# Mutational analysis of a nanobody against a PepSY domain-containing protein

The target was a PepSY domain-containing protein from Acidobacteriaceae, and the sequence used may represent one domain of it.

Target sequence: MKKLVVPTVLMLASSVACYADADKKITEAQLPAAVRATAQRETSGAMVKGYLTEIERGARVYEVETMVSGHSRDLQISADGTLTEVEEEVPFDRLSASVKAGLMAKAKDAKIVKVESLTKRGKLVAYEGSTVKGSHHGEVQVGPDGQPLSHEE

Starting nanobody (VHH): DVQLVESGGGLVQAGGSLRLSCAASGFTFRTLADYWGRQAPGKGREWVSGILTKDGDTAYASSVKGRFTISRDNAKNTLYLQMNNLKPEDTALYYCVKLVILYDEEVGGDVLESYWGQGTQVTVSS

A model of the two together, with the target as the first chain:
């Protein structure tokens, strides 16, 4: 579900098009019934930006991109309707002291421009900070309590 | 102009106590948290303890939990670290750190940045 995002005031329809991914845009009607049911339940109260499908590790998955109260909340749902991942932007002041500390330690002298929580199968597994240092864009991850991770989630 | 000035460091025997202070001035940015960090000889910087501005919630690195206590006096704009049962491995330069949120025009939005003081030396002899 990770995408390379350039922090620009980007607009507009997909004329700039994300060319790199195997993702295909689809409509709500094109979702399998089990996936649509999960999408409708899990996005109540959100503005849905769109639906995508791709093959991930040999299996068809579906992605629902939403905005909730001005921040992104993106879901990944398996073909059988199971909600497998949620990536949600977290305002800086909602982060715990230990998560803030961990992200700053990993970012060092880079600026943190956005933080997202990553939930897999209902369990918070990481926070990911988007970083900028000059013209370089990067990411740092920490665990739910701000601890270093031995692998990228 | 922003300033963070640490004091209270020194030489102490193992098992002893010290209290560090950090006076902050000149900040117009919104502060989200204050931290103590440290750097031991030959090692990288590590965080020690933090306190949130919003609700005063605290956090501690596992190596100091139960021995160190962070606190803040808002009237004096001063951050403290009470350090008890000190060990030789606590020997380090201790920094006051202020984590702020500010608008960055190149990014076109808010970013997190940190400001660090010059540090105060703590040396724990065995």
């Amino acid at each position: 579900m990770k995408k390379l995002v350039v922090p620009t005031v980007l607009m507009l329809a997909s004329s700039v098009a994300c060319y790199a991914d195997a993702d295909k845009k689809i409509t709500e009607a094109q979702l399998p019934a089990a996936v649509r049911a999960t999408a409708q339940r899990e996005t109540s109260g959100a503005m849905v930006k769109g639906y995508l499908t791709e093959i991930e590790r040999g299996a068809r998955v579906y992605e629902v991109e939403t905005m909730v109260s001005g921040h992104s909340r993106d879901l990944q749902i398996s073909a059988d309707g199971t909600l497998t991942e949620v990536e949600e932007e977290v305002p800086f002041d909602r982060l715990s002291a230990s998560v803030k500390a961990g992200l700053m330690a990993k970012a060092k002298d880079a600026k943190i421009v956005k933080v997202e929580s990553l939930t897999k199968r209902g369990k918070l597994v990481a926070y990911e900070g988007s970083t900028v240092k000059g013209s370089h864009h990067g990411e740092v991850q920490v665990g739910p309590d701000g601890q270093p991770l031995s692998h990228e989630e | 102009d922003v300033q963070l000035v640490e004091s209270g460091g020194g030489l102490v025997q193992a098992g002893g106590s010290l209290r560090l202070s950090c006076a902050a001035s000149g900040f117009t940015f919104r502060t989200l948290a204050d931290y103590w960090g440290r750097q031991a000889p030959g090692k990288g910087r590590e965080w020690v303890s933090g306190i949130l501005t919003k609700d005063g919630d605290t956090a501690y690195a596992s190596s100091v939990k139960g021995r160190f206590t962070i606190s803040r006096d808002n009237a004096k704009n001063t951050l403290y670290l009470q350090m008890n049962n000190l060990k030789p491995e606590d020997t380090a330069l201790y920094y006051c750190v202020k984590l702020v949120i500010l608008y960055d025009e190149e990014v076109g939005g808010d970013v997190l940045e940190s400001y660090w003081g010059q540090g105060t030396q703590v040396t724990v002899s065995s």

The site ran from helical target residues Phe92 and Asp93, through a loop and a helix bearing Ala97, Lys100, Ala101 and Met104, to a strand comprising Lys111, Ile112 and Val113. CDR1 and CDR2 of the starting nanobody faced the helical part, while CDR3 spanned both helices and the strand. Numbering is sequential along each chain and follows no antibody scheme.

Nothing was tested at the bench, so all structures and effects on binding are model predictions. Each round mutated the best design so far, termed the reference, and was compared with it.

## CDR2 and CDR3 along the helices

In round 1, Lys54Gly ranked far worse than the starting design. The binder's CDR2 lysine had only grazed target Asp93 and Arg94, yet the glycine variant could not be placed reliably on the target. So light a contact does not explain the result, although glycine may have loosened the loop, and it removed a positive charge near target Asp93.

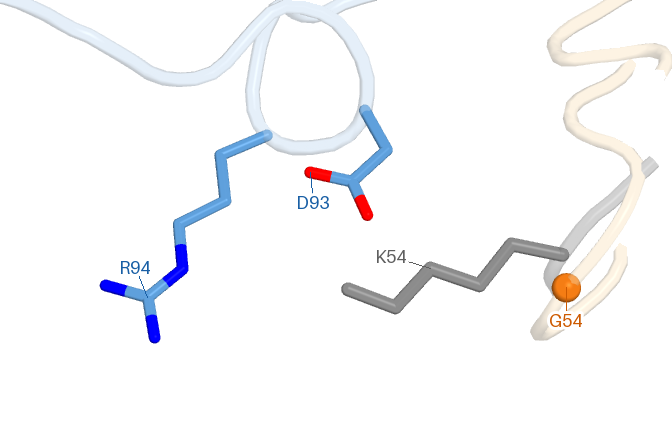
Lys54Gly beside target Asp93 and Arg94, with the old side chain in gray, the new one in orange and target residues in blue. Throughout, dashed lines are the polar contacts of just the one model drawn; the text goes by what most predictions agree on, which may be fewer bonds.

Leu99Thr, in round 2, was predicted to be severely damaging. Binder Leu99 in CDR3 had rested against target Lys100 and Met104, and no dependable complex emerged with threonine. The shorter, more polar side chain probably covered the methionine and the aliphatic stem of the lysine less well.

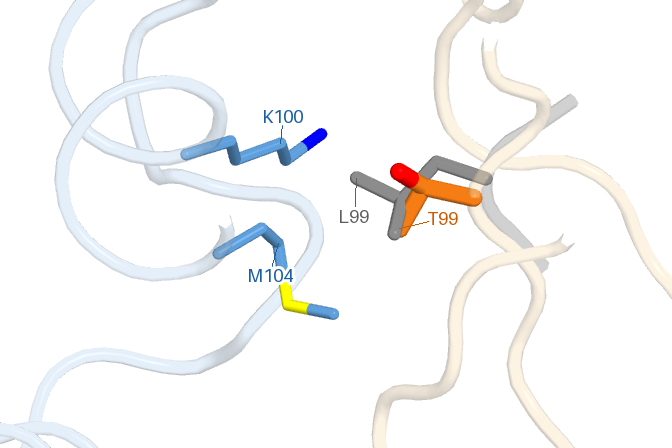
Leu99Thr with target Lys100 and Met104.

Round 3 tested Ser114Ile, which scored far below the reference. The binder's serine had lain against target Met104, whereas the isoleucine variant had no well-defined binding mode. Although methionine usually suits a hydrophobic partner, a bulky, beta-branched residue may have fitted poorly here.

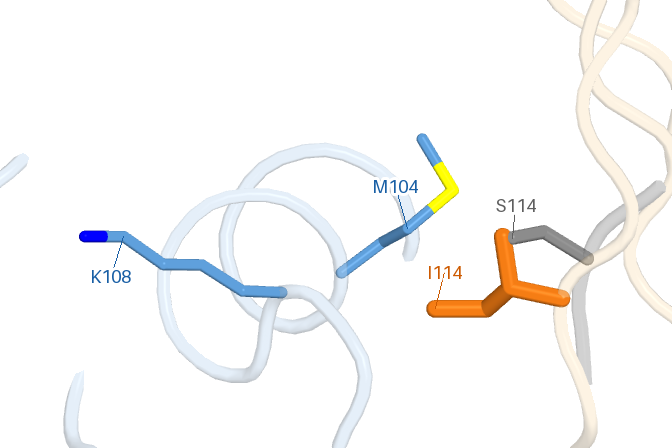
Ser114Ile near target Met104 and Lys108.

## CDR3 at the strand and adjoining helix

Glu113Pro ranked far worse in round 4. Binder Glu113 had lain along target Lys111 and formed a salt bridge with it; with proline, the position of the nanobody became uncertain. Besides removing the charge, proline eliminates a backbone NH and restricts the main chain. This may have disturbed the neighboring backbone hydrogen bonding between binder Leu112 and target Ile112.

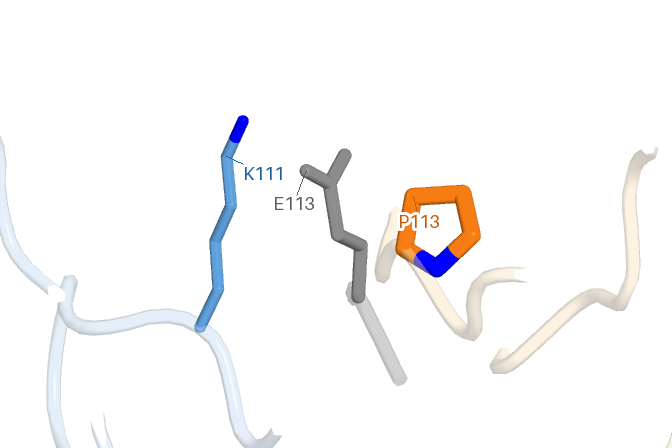
Glu113Pro beside target Lys111, with the variant superimposed on the earlier design's pose.

Round 5 combined Leu99Ile/Val107Pro/Ser114Asn and scored far below the reference. The original binder residues had contacted target Lys100 and Met104 (Leu99), Val113 (Val107) and Met104 (Ser114). No credible arrangement was found for the variant. Both partners of the target methionine had changed along with a loop residue, so no single mutation could be blamed.

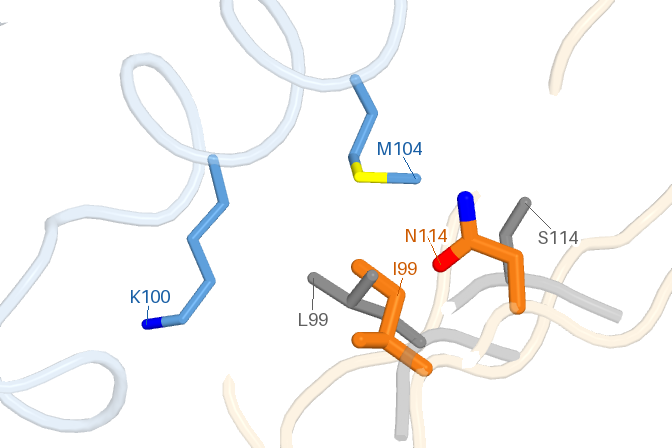
Ser114Asn and Leu99Ile near target Lys100 and Met104, with the variant superimposed on the earlier design's pose.

In round 6, Asp104Val was predicted to be highly damaging. Binder Asp104 had formed a salt bridge with target Lys111, and the valine variant did not dock convincingly. Valine cannot pair with a charged amine, which suggested that the acid helped to hold CDR3 against the strand.

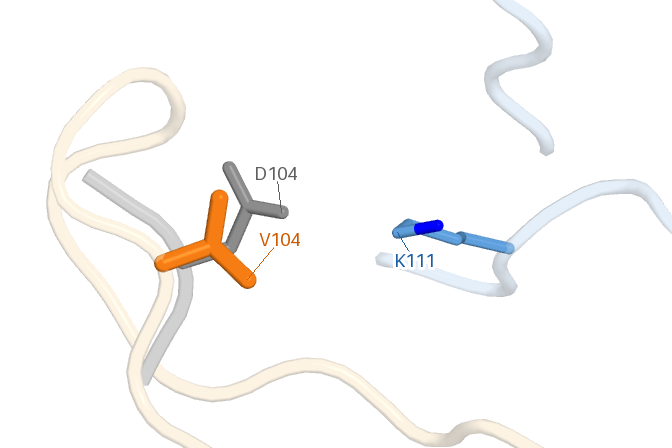
Asp104Val with target Lys111.

## Contacts across the three CDRs

Tyr35Leu/Ala59Ser/Leu112Gly, in round 7, ranked far worse. Binder Tyr35 had hydrogen-bonded to the backbone of target Ala97 and Ala101, and binder Ala59 had sat against target Ala97 and Ser98. Binder Leu112 had covered target Phe92 and Ile112 in addition to its backbone pairing. The variant's placement was unresolved. Losing both the tyrosine hydroxyl and a hydrophobic CDR3 side chain was a plausible cause, but their effects were not separated.

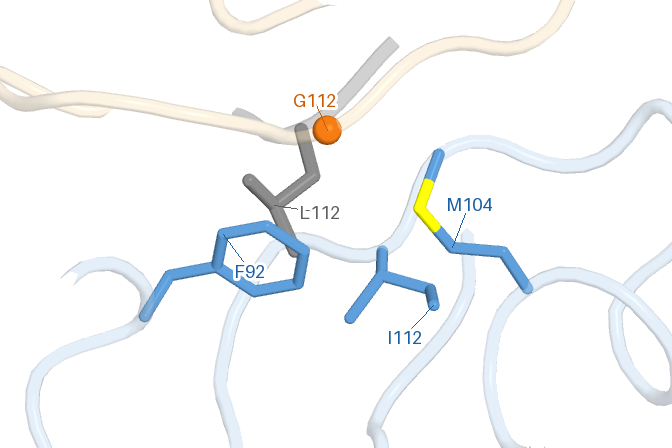
Leu112Gly near target Phe92, Met104 and Ile112.

Leu52Trp scored far below the reference in round 8. The binder's CDR2 leucine had fitted against target Ala97 and Lys100, and tryptophan left the complex poorly defined. The indole was probably too large for this spot at the start of the helix.

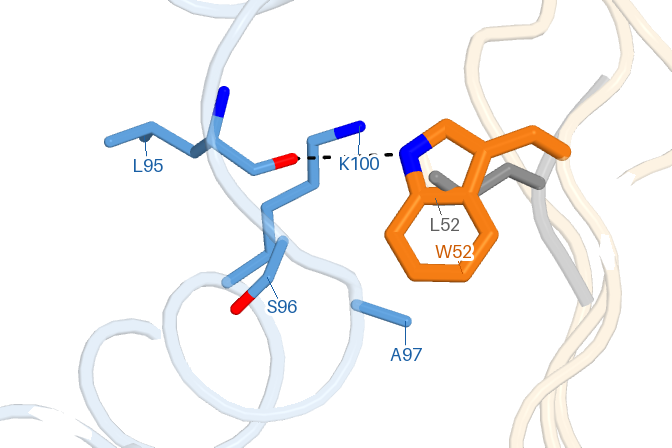
Leu52Trp with target Leu95, Ser96, Ala97 and Lys100.

Round 9 introduced Leu32Ile/Leu99Pro/Val107Ile, which ranked worse. Binder Ile32 kept the contact with target Lys100 but lost those with Phe92 and Asp93, while binder Pro99 kept target Met104 but lost Lys100. Binder Tyr35 also gave up its hydrogen bond to the target Ala101 backbone. Binder Ile107 reached target Val132 as well as Val113, but this apparently did not offset the thinner coverage of the helices.

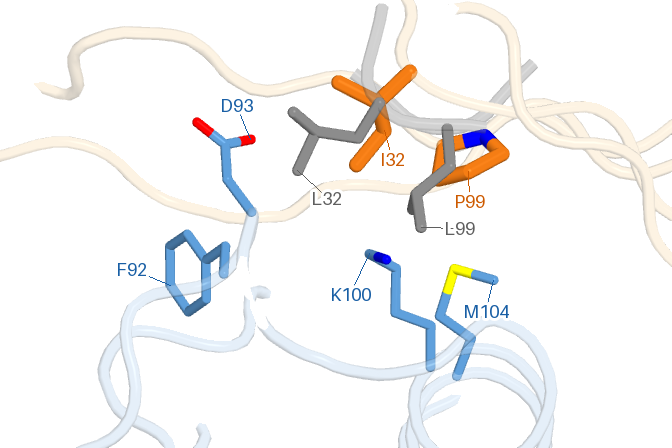
Leu32Ile and Leu99Pro with target Phe92, Asp93, Lys100 and Met104.

In round 10, Tyr35Leu/Val107Met/Leu112Trp was predicted to be strongly damaging. Binder Trp112 retained the leucine's contacts and added target Leu95, Lys100, Leu103 and Val115, while binder Met107 stayed on target Val113. Binder Leu35 touched target Ala101 and Met104 but could not replace the tyrosine's hydrogen bonds, and binder Leu32 lost target Phe92. New contacts elsewhere included a hydrogen bond from binder Ser114 to the target Lys108 backbone. A broader interface thus did not ensure a better ranking, perhaps because polar anchoring to the helix had been lost. The starting design remained the reference.

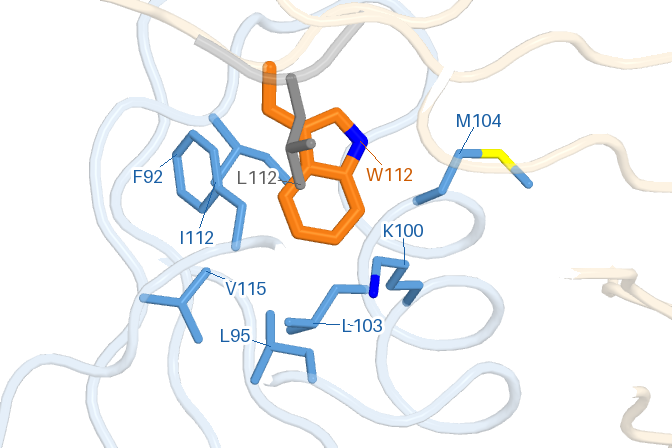
Leu112Trp among target Phe92, Leu95, Lys100, Leu103, Met104, Ile112 and Val115.

## The end of CDR3

Asp110Thr/Glu113Tyr/Ser114Pro scored above the reference in round 11 and replaced it. Binder Thr110, like the aspartate, only brushed target Phe92 and Val113. Binder Tyr113 lay against target Lys111 without the former salt bridge, and binder Pro114 maintained the contact with target Met104. Binder Asp104 gained side-chain packing with target Lys111, and binder Val107 reached target Val132.

An aromatic ring suits a lysine stem, and proline offers a compact nonpolar surface that may also stiffen the loop, but no mutation could be credited alone. The salt bridge at binder position 113 was dispensable in this setting, supporting a backbone explanation for round 4.

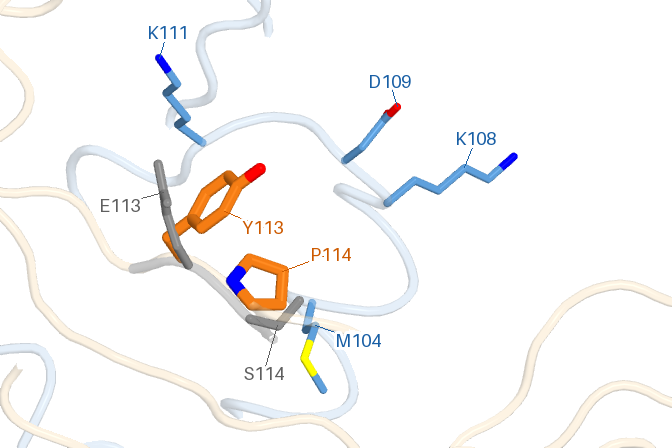
Glu113Tyr and Ser114Pro near target Met104, Lys108, Asp109 and Lys111.

## The CDR2 face and central CDR3

In round 12, Leu52Asn was predicted to be advantageous and was carried forward. Binder Leu52 had contacted only target Ala97 in the current reference. Asparagine preserved that contact and added hydrogen bonds to target Lys100 and the backbone of target Leu95. Binder Asp57 also gained a hydrogen bond to the target Ala97 backbone, while binder Arg30 and Leu99 settled against target Asp93 and Met104, respectively. A small amide appeared to suit the exposed polar groups where the target loop entered the helix.

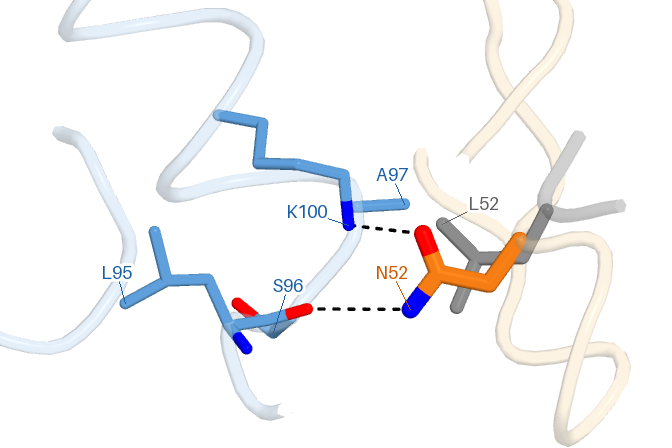
Leu52Asn with target Leu95, Ser96, Ala97 and Lys100.

Round 13 tested Lys54Ile/Thr110Arg/Leu112Val, which ranked far worse. Binder Lys54 and Thr110 had made only marginal contacts, whereas binder Leu112 had engaged target Phe92 and Ile112 directly. The variant yielded no trustworthy complex. Valine may have been too short to reach across that hydrophobic patch, although the two charge changes could also have contributed.

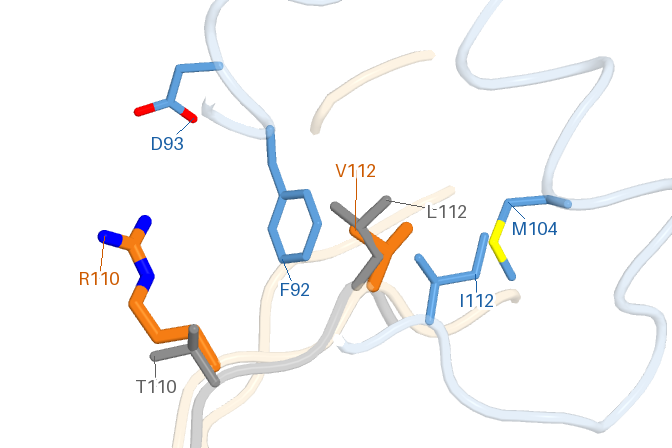
Leu112Val and Thr110Arg near target Phe92, Asp93, Met104 and Ile112.

Asn52Val/Leu99His/Ile101Met scored far below the reference in round 14. Binder Val52 still touched target Ala97 but lacked the asparagine's hydrogen bonds. Binder His99 kept target Met104 and lost Lys100, and binder Met101 stayed against target Phe92. Binder Tyr35 lost its hydrogen bond to target Ala97 and its packing with Ala101, while CDR3 gained contacts around the strand. The pattern agreed with a preference for hydrogen bonding at binder position 52, without isolating it.

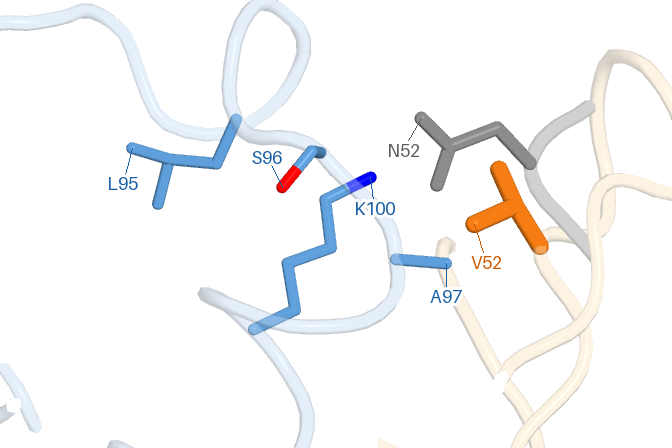
Asn52Val with target Leu95, Ser96, Ala97 and Lys100.

## The interface margins

Leu102Tyr ranked better in round 15 and became the reference. Binder Leu102 had made no persistent target contact, and the tyrosine only skimmed target Lys111. Elsewhere, binder Tyr35 regained its hydrogen bond to the target Ala101 backbone, and binder Tyr113 lay against target Ala110 and Lys111. Binder Glu106 lost a salt bridge with target Lys111, and the packing gained by binder Arg30 and Leu99 in round 12 disappeared. Direct contact did not account for the improvement, which may have come from a change in how CDR3 was supported.

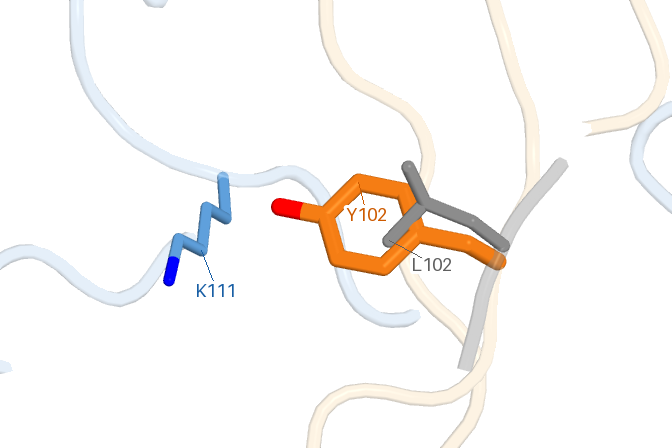
Leu102Tyr beside target Lys111.

In round 16, Asp34Ala was predicted to be tolerated, ranking about level with the reference, and was not retained. Neither residue at this CDR1 position of the binder contacted the target consistently. A salt bridge between binder Lys54 and target Asp93 was lost, suggesting that this pairing alone did not explain the sensitivity seen in round 1.

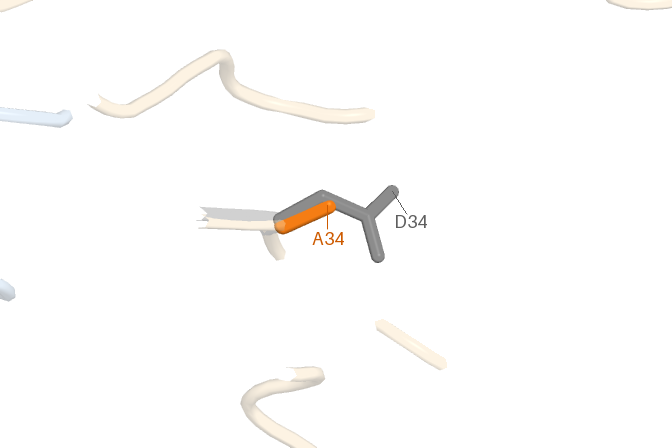
Asp34Ala, with no target residue close enough to be drawn.

## Final design and site preferences

The best design was that of round 15. It carried Leu52Asn/Leu102Tyr/Asp110Thr/Glu113Tyr/Ser114Pro, ranked far better than the starting nanobody and had a confidently predicted interface.

Final nanobody: DVQLVESGGGLVQAGGSLRLSCAASGFTFRTLADYWGRQAPGKGREWVSGINTKDGDTAYASSVKGRFTISRDNAKNTLYLQMNNLKPEDTALYYCVKLVIYYDEEVGGTVLYPYWGQGTQVTVSS

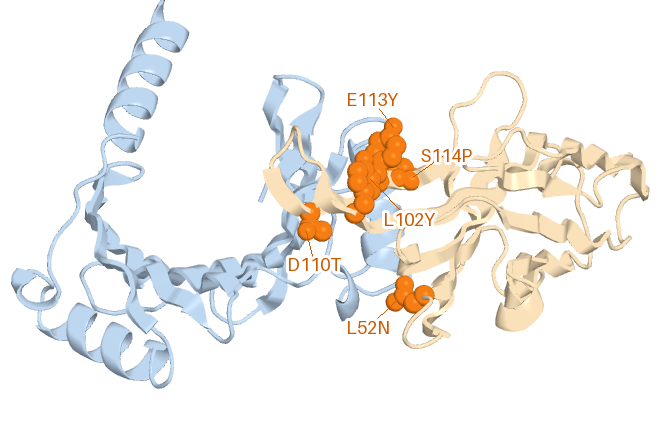
The final complex, with the target in pale blue, the binder in pale orange and side chains that differ from the start as orange spheres.

Along the helices, the predictions favored hydrogen bonding to the target backbone from Leu95 to Ala101, supplied by binder Tyr35, Asn52 and Asp57. The best-supported preference was a small polar residue at binder position 52. Binder Arg30 and Lys54 paired with target Asp93, and every variant that replaced the lysine fared poorly, for reasons that remained unclear.

On the nonpolar surfaces, the predictions favored medium-sized aliphatic side chains: binder Leu32, Ile101 and Leu112 around target Phe92, and binder Leu99 against target Lys100. At the strand, they favored backbone pairing between binder Leu112 and target Ile112, with an acid at binder position 104 facing target Lys111. Binder Tyr102 helped, apparently indirectly, while Thr110, Tyr113 and Pro114 were supported only as a set.

The single mutations to avoid, by these predictions, were tryptophan at binder position 52, glycine at 54, threonine at 99, valine at 104, proline at 113 and isoleucine at 114. Replacing binder Tyr35 or Leu112 was also disfavored, though only in combinations, and extra hydrophobic contact did not rescue a design that had lost its hydrogen bonds to the helix.